The starting design was an antibody Fv set against a bacterial BON domain-containing protein.

Target: MDLLRSGTLAALLMVLPGAAGCQSLFSKARIESPEEAAISKSVKARLAAEKTVNLTSVEVETNSGTVYLSGVVTSLAARERALKLAWEVKGVQTVVNHLEVEK

Starting design: VH: QVQLQESGPGLVKPSETLSLTCAVSGYSISGGYEWGWIRQPPGKGLEWIGSIGGSGSADYNPSLKSRVTISVDTSKNQFSLKLSSVTAADTAVYYCAGLDLTRRLFINWGQGTLVTVSS VL: QSVLTQPPSVSAAPGQKVTISCSGSSSIIGRYYVSWYQQLPGTAPKLLIYDDNKRPSGIPDRFSGSKSGTSATLGITGLQTGDEADYYCGTIESYPGYVFGGGTKLEIK

The predicted pose of the binder on its target:
């Protein structure tokens, strides 16, 4: 938590220069639970281990049992491969495809 | 809107190959759906036969895998089913369907075509 | 035999409520989201419920889905004669496989 919310607020207000630049970035992303993060990590690991196509550009987010894949891949086969790898991960109940194929 | 239409012979002799084509309109077959075949014997339930991606990578029901081939023809915007060594048990209404890659759901279905296996 | 078990039939009067069950294993229904399909007489199936309990656009809210453990349930309230149809549950079986339940005929009496 930000120390600016503590009982020492007056002292922290005298030292402002470094605190202002990061607040909006922290508020943009949903924070995954430990279980969701474990699923995302497993999916990312499978994508990274794939040897036939480069899937390292695929972004992975998990909400409950739903895995969202997004980003740009180089071929239809790469997109289909990424989806299959995500479906194989334990704890995944469905996969949502937001992948685009590069022209 | 995505539209699917089955075509092929309605009568096939035992031991021959059942061959069907599904024409896809309103959406590119390589555009992000998977494409499936489902069958329904008269008065009975639905059975998934298999599905194929636009890349030509197919998956099959293990109970049928030895007799089934699904193919895609991107130039014609079509995909096809071949089922070899048919018997009367293969008599069914055959549906083609689209699986939205956003989720694995059979959202768009053809109207179905009855294939009868008889001498 | 289907790995998803549904009752063969259910019946009720217009205006009443019914539920249709779909039972499977923990490795299937307990793991993957369930979908429901409606098949009106002489027509292709139509997606009715997805992700256990969500409705596609155009499906009225008197259709509902739920899941507890290894049993999924389709609920239909305010029954109309046009609801007379076969209803199928479906889900993933050992990805990438897909399985449908045996189907339930809803009769409106």

Heavy S30, G54, S55, D59 and L101 lay along a target helix running from L76 to E88, with D59 forming a salt bridge to K84. Heavy T102 and R103 met the neighboring strand at V96 and N97. Heavy R104 and light Y32, I92 and Y95 surrounded target W87, while light R31 and Y33 reached the loop and strand beyond it.

All structures and binding outcomes here were computed from models of the complex, not measured. Numbering is sequential along each chain. Binder residues are marked heavy or light, and the parent sequence means the best design at that point.

## Light Y33N/Y95V

Light Y33N/Y95V had no appreciable effect on predicted binding, so the parent sequence stayed. Light N33 only grazed target Q93 and T94, where tyrosine had packed. Light V95 gave up target K84 but kept W87 and reached E88, suggesting that a smaller hydrophobic group could serve there.

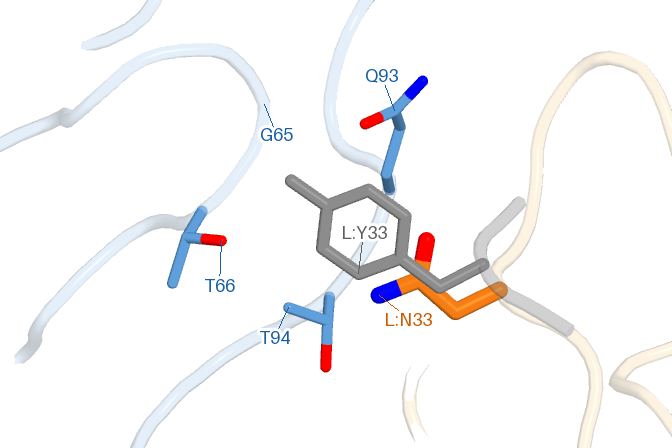
Light Y33N near target G65, T66, Q93 and T94, with the old side chain gray, the new one orange and target residues blue. Dashes in these pictures mark polar contacts in a single prediction; the discussion ignores those that don't recur across predictions.

## Heavy L101M

With heavy L101M, modeled binding came out about equal to the parent sequence, which was retained. Leucine had rested against target L83, whereas the more flexible methionine merely brushed N97. That leucine contact was apparently not decisive.

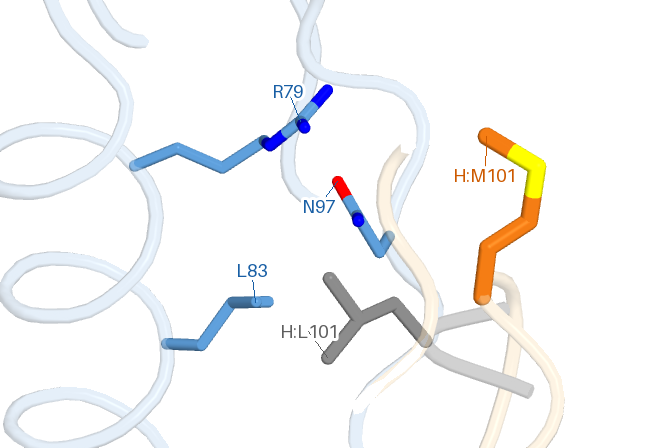
Heavy L101M beside target R79, L83 and N97.

## Heavy D59K with light Y32D

The prediction placed heavy D59K with light Y32D far below the parent sequence, and the mutant could not be positioned reliably. Lysine replaced the acidic partner of target K84 with a like charge, while aspartate replaced a ring that had covered W87 and Q93. Either could have been responsible.

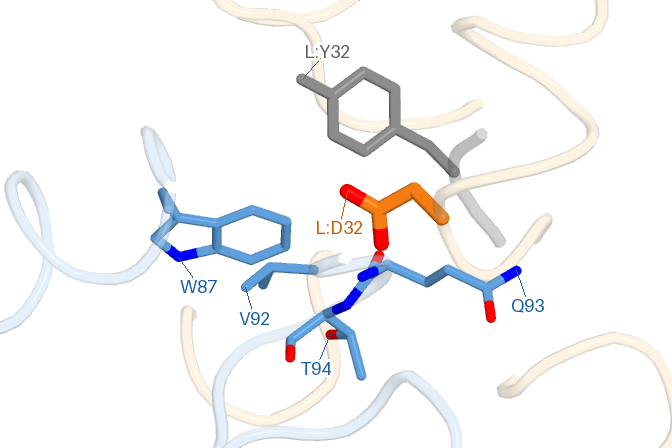
Light Y32D, overlaid on the earlier pose, with target W87, V92, Q93 and T94.

## Heavy S30T/G32D

When introduced into this binder, heavy S30T/G32D improved predicted binding, and the mutant became the parent sequence. Heavy T30 lay against target L76 as serine had. Heavy D32 formed a salt bridge with target R79, which glycine had scarcely reached, and light R31 gained a hydrogen bond to the W87 backbone. The charge pair was a plausible cause, though this mutant alone could not separate the substitutions.

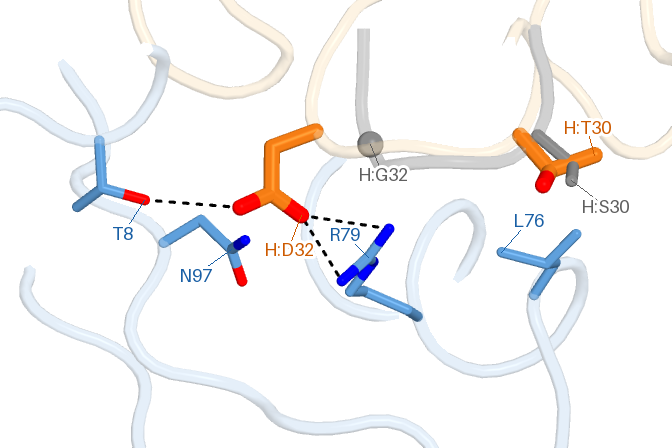
Heavy S30T/G32D near target L76, R79 and N97, with the old binder overlaid on the new pose.

## Heavy T102S

Heavy T102S strengthened modeled binding and was carried forward. In the parent sequence, threonine had touched target V95 through N97 and hydrogen-bonded to W87 and V95. Serine instead sat against V96 and bonded to the N97 backbone. Heavy L101 now reached N97, and heavy R103 gained contact with T94 and a backbone-to-backbone bond with V95. Removing the methyl branch may have let CDR-H3 settle along the strand.

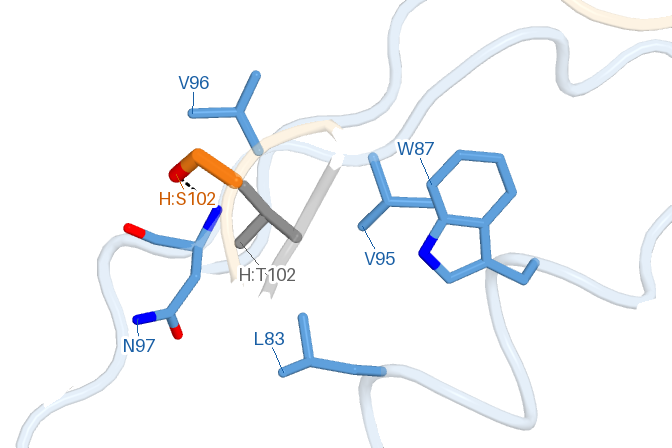
Heavy T102S among target L83, W87, V95, V96 and N97.

## Heavy G54R

With heavy G54R, computed binding came out weaker than for the parent sequence. The glycine backbone had hydrogen-bonded to target E80, whereas arginine leaned on L76 and brought its positive charge near R79. The binder shifted, and heavy T30 and S55 lost L76. Both bulk and repulsion probably contributed.

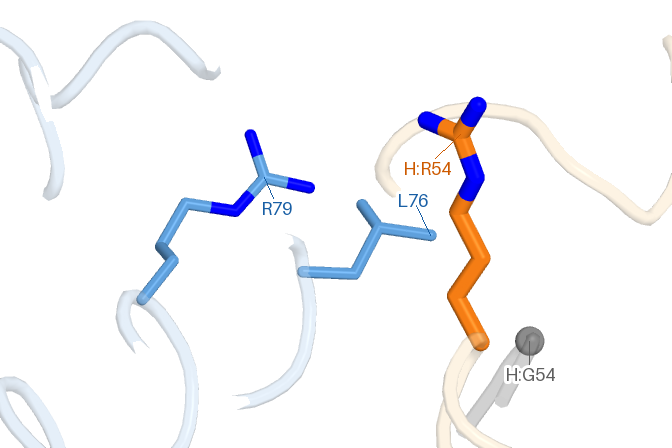
Heavy G54R near target L76 and R79, with the old binder overlaid on the new pose.

## Light Y32W

Light Y32W ranked level with the parent sequence in the models and was not kept. Tryptophan covered target W87 and Q93 just as tyrosine had, so there seemed to be room for a larger ring but little to gain.

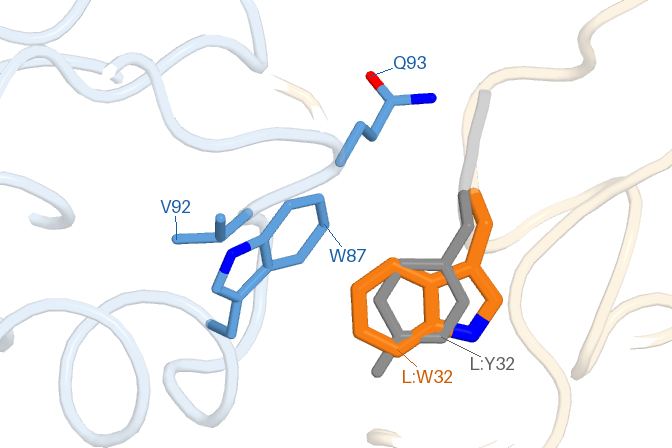
Light Y32W beside target W87, V92 and Q93.

## Light R31Y

Introducing light R31Y left predicted binding essentially unchanged, and arginine stayed. It had hydrogen-bonded to the backbone of target E88 and V89. Tyrosine bonded to and lay against G91 and V92 instead, with its own backbone engaging Q93, while light Y33 lost its backbone bond to Q93. This looked like an even exchange.

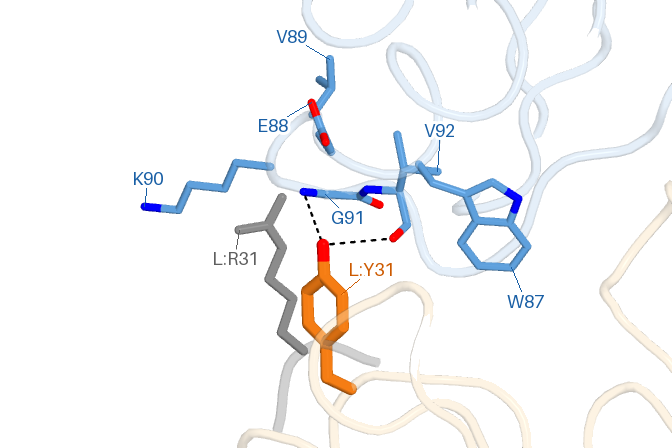
Light R31Y along target residues W87 through V92.

## Heavy T30S

Heavy T30S made no real difference to predicted binding, so threonine remained. Serine hardly reached target L76, where threonine had packed. The extra methyl therefore seemed to have contributed little to the earlier double mutant.

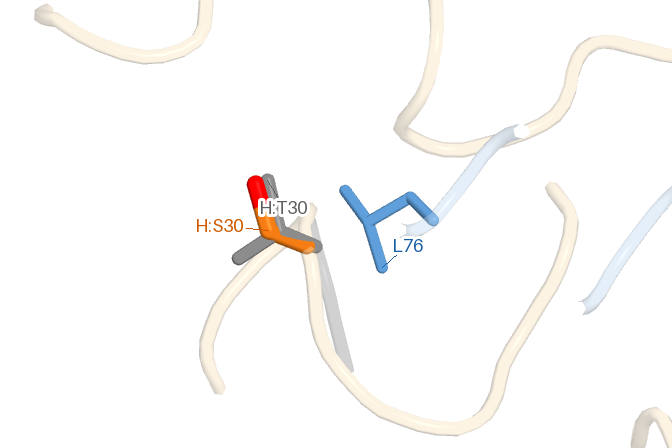
Heavy T30S next to target L76.

## Heavy S102R

With heavy S102R, modeled binding came out far weaker than for the parent sequence. Arginine touched target N97 and made a backbone bond with V96, replacing serine's bond to N97. Meanwhile heavy R103 lost its pairing with V95, and heavy L101 left R79. The long, charged side chain probably disturbed the loop's fit against the strand.

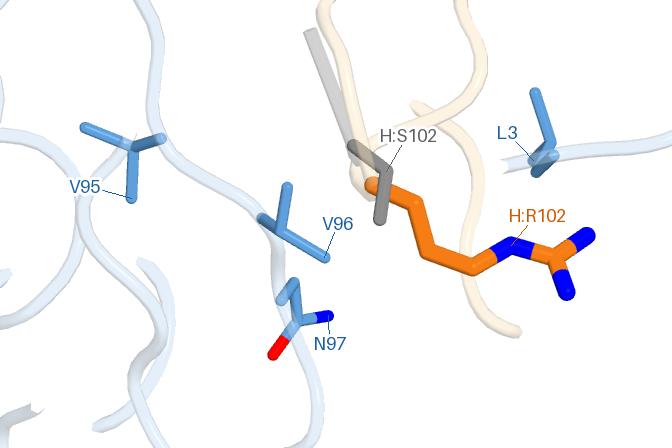
Heavy S102R near target V95, V96 and N97.

## Heavy G53P

The calculation put heavy G53P below the parent sequence. Proline pressed against target E80, which glycine had only skimmed, but the binder moved. Heavy G54 lost its backbone bond to E80, and heavy S55 came off L76 and A77. Proline's rigid ring likely disrupted the way CDR-H2 met the helix.

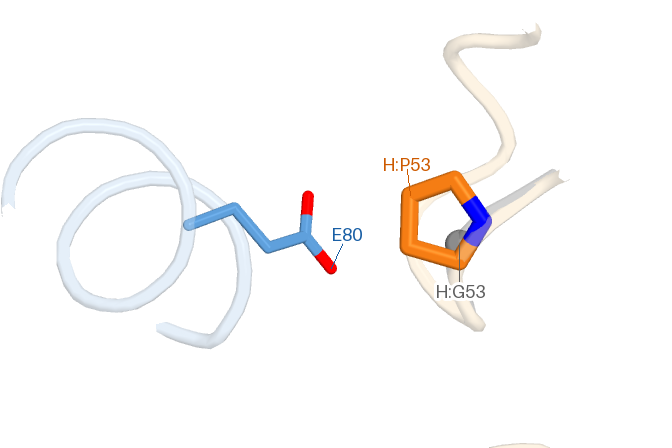
Heavy G53P at target E80, with the old binder overlaid on the new pose.

## Heavy D32G

Introduced on its own, heavy D32G severely impaired predicted binding. The salt bridge to target R79 disappeared, along with heavy L101's contact with N97 and light Y33's backbone bond to Q93. Together with the neutral reversion at heavy position 30, this pointed to aspartate as the useful half of heavy S30T/G32D.

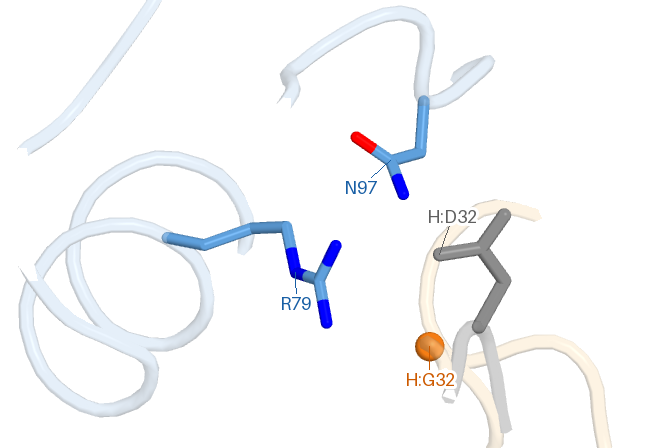
Heavy D32G near target R79 and N97.

## Heavy S102N

Heavy S102N had little effect on computed binding, and serine was retained. Asparagine kept the contact with target V96 but not the bond to N97, while light R31, Y32 and Y33 gained hydrogen bonds to the target backbone. A compact polar residue evidently fit, and the N97 bond appeared replaceable.

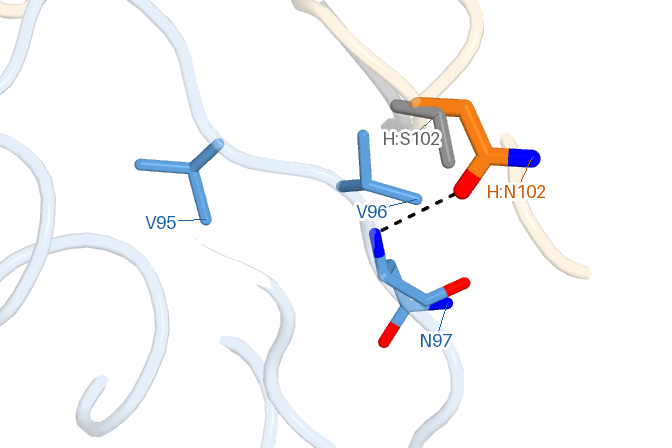
Heavy S102N beside target V95, V96 and N97.

## Light I92F

With light I92F, predicted binding came out stronger, making this mutant the parent sequence. Both side chains lay against target W87, but a flat aromatic ring may have matched the indole better. Light R31 and Y32 also gained hydrogen bonds to the backbone of target V92 and W87, respectively.

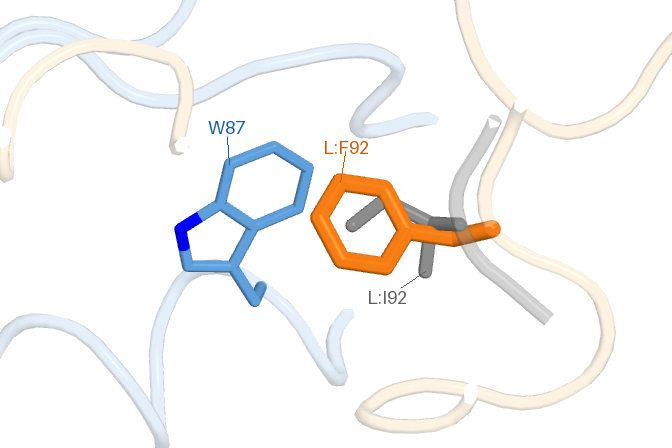
Light I92F against target W87.

## Heavy R104N with light Y95R

Modeling placed heavy R104N with light Y95R far below the parent sequence. Heavy N104 still touched target W87, but light R95 found no stable partner where tyrosine had covered K84 and W87. The newly gained bonds from light R31 and Y32 also vanished. A positive charge near K84 may have been unfavorable, although neither substitution was tested alone.

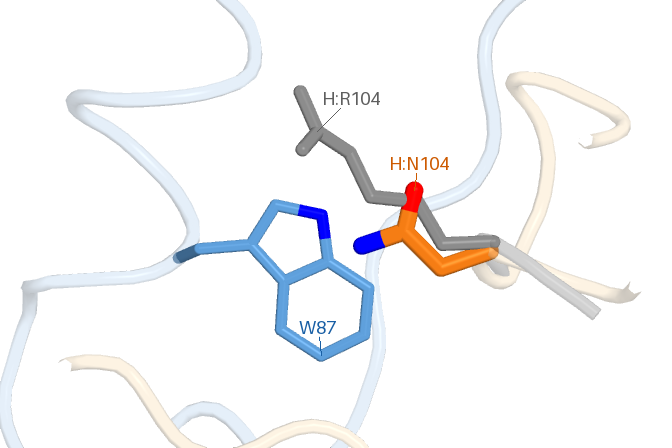
Heavy R104N next to target W87.

## Heavy S102A with light Y95G

When introduced together, heavy S102A and light Y95G greatly impaired modeled binding. Alanine touched target L83 and V95 through N97 and made a backbone bond to W87, but lacked serine's hydroxyl. Glycine left nothing to pack against K84 or W87, and the binder shifted. Since valine had been tolerated at light 95, losing the side chain entirely was a plausible cause, but alanine could have shared the blame.

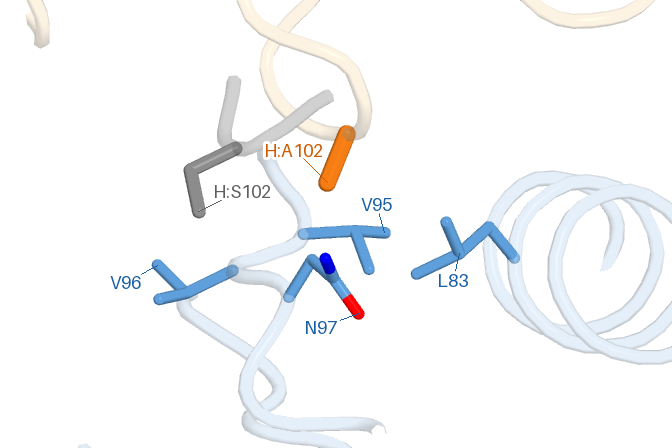
Heavy S102A among target L83, V95, V96 and N97.

## Light Y32F/D51Q

Light Y32F/D51Q sharply weakened predicted binding. Without the hydroxyl, light F32 made no hydrogen bond to the target W87 backbone and only grazed W87 and V92. Light Q51, like aspartate, hardly reached T94. Heavy L101 and R103 lost packing as well. The contacts made light Y32F the likelier culprit, without excluding an indirect effect of light D51Q.

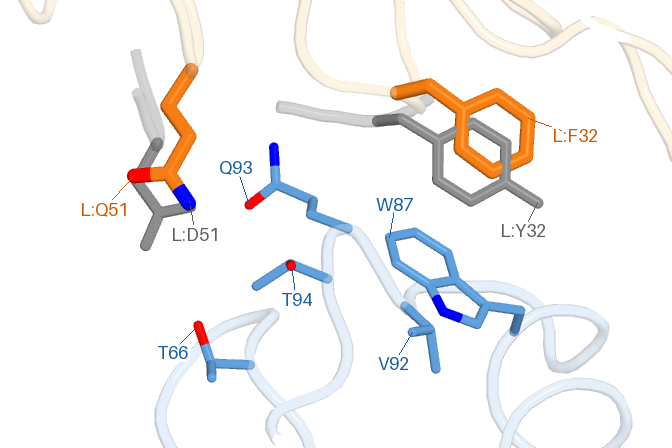
Light Y32F/D51Q near target T66, W87, V92, Q93 and T94.

## The final design and the target's preferences

The best design carried heavy S30T/G32D/T102S and light I92F. It was predicted to bind far better than the starting design, with a confidently modeled interface.

Final design: VH: QVQLQESGPGLVKPSETLSLTCAVSGYSITGDYEWGWIRQPPGKGLEWIGSIGGSGSADYNPSLKSRVTISVDTSKNQFSLKLSSVTAADTAVYYCAGLDLSRRLFINWGQGTLVTVSS VL: QSVLTQPPSVSAAPGQKVTISCSGSSSIIGRYYVSWYQQLPGTAPKLLIYDDNKRPSGIPDRFSGSKSGTSATLGITGLQTGDEADYYCGTFESYPGYVFGGGTKLEIK

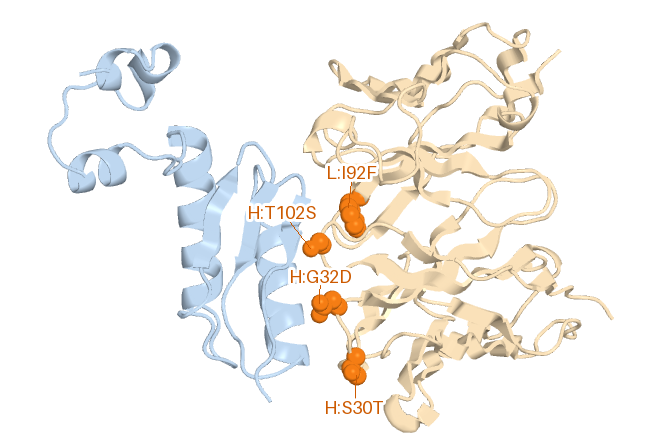
The whole final complex, with the target pale blue, the binder pale orange and side chains that differ from the start as orange spheres.

Along the target helix, the predictions favored an aspartate at heavy 32 to pair with R79, and glycines at heavy 53 and 54 beside E80. Proline at 53 and arginine at 54 each displaced the binder. Heavy D59 kept its salt bridge to K84, though its contribution was never isolated.

At the target's T94 to N97 strand, the models favored a compact polar residue at heavy 102, with heavy R103 pairing backbone to backbone with V95. Serine and asparagine did about equally well, threonine less well, and arginine poorly.

Around target W87, the predictions favored phenylalanine at light 92, tyrosine or tryptophan at light 32, and a hydrophobic side chain at light 95. Double mutants argued, less firmly, against aspartate or phenylalanine at light 32 and arginine or glycine at light 95. Heavy 30 and 101 and light 31 and 33 tolerated the alternatives tried. Overall, the models favored matching the helix's charges, leaving CDR-H2 and CDR-H3 room to lie close, and keeping W87 enclosed.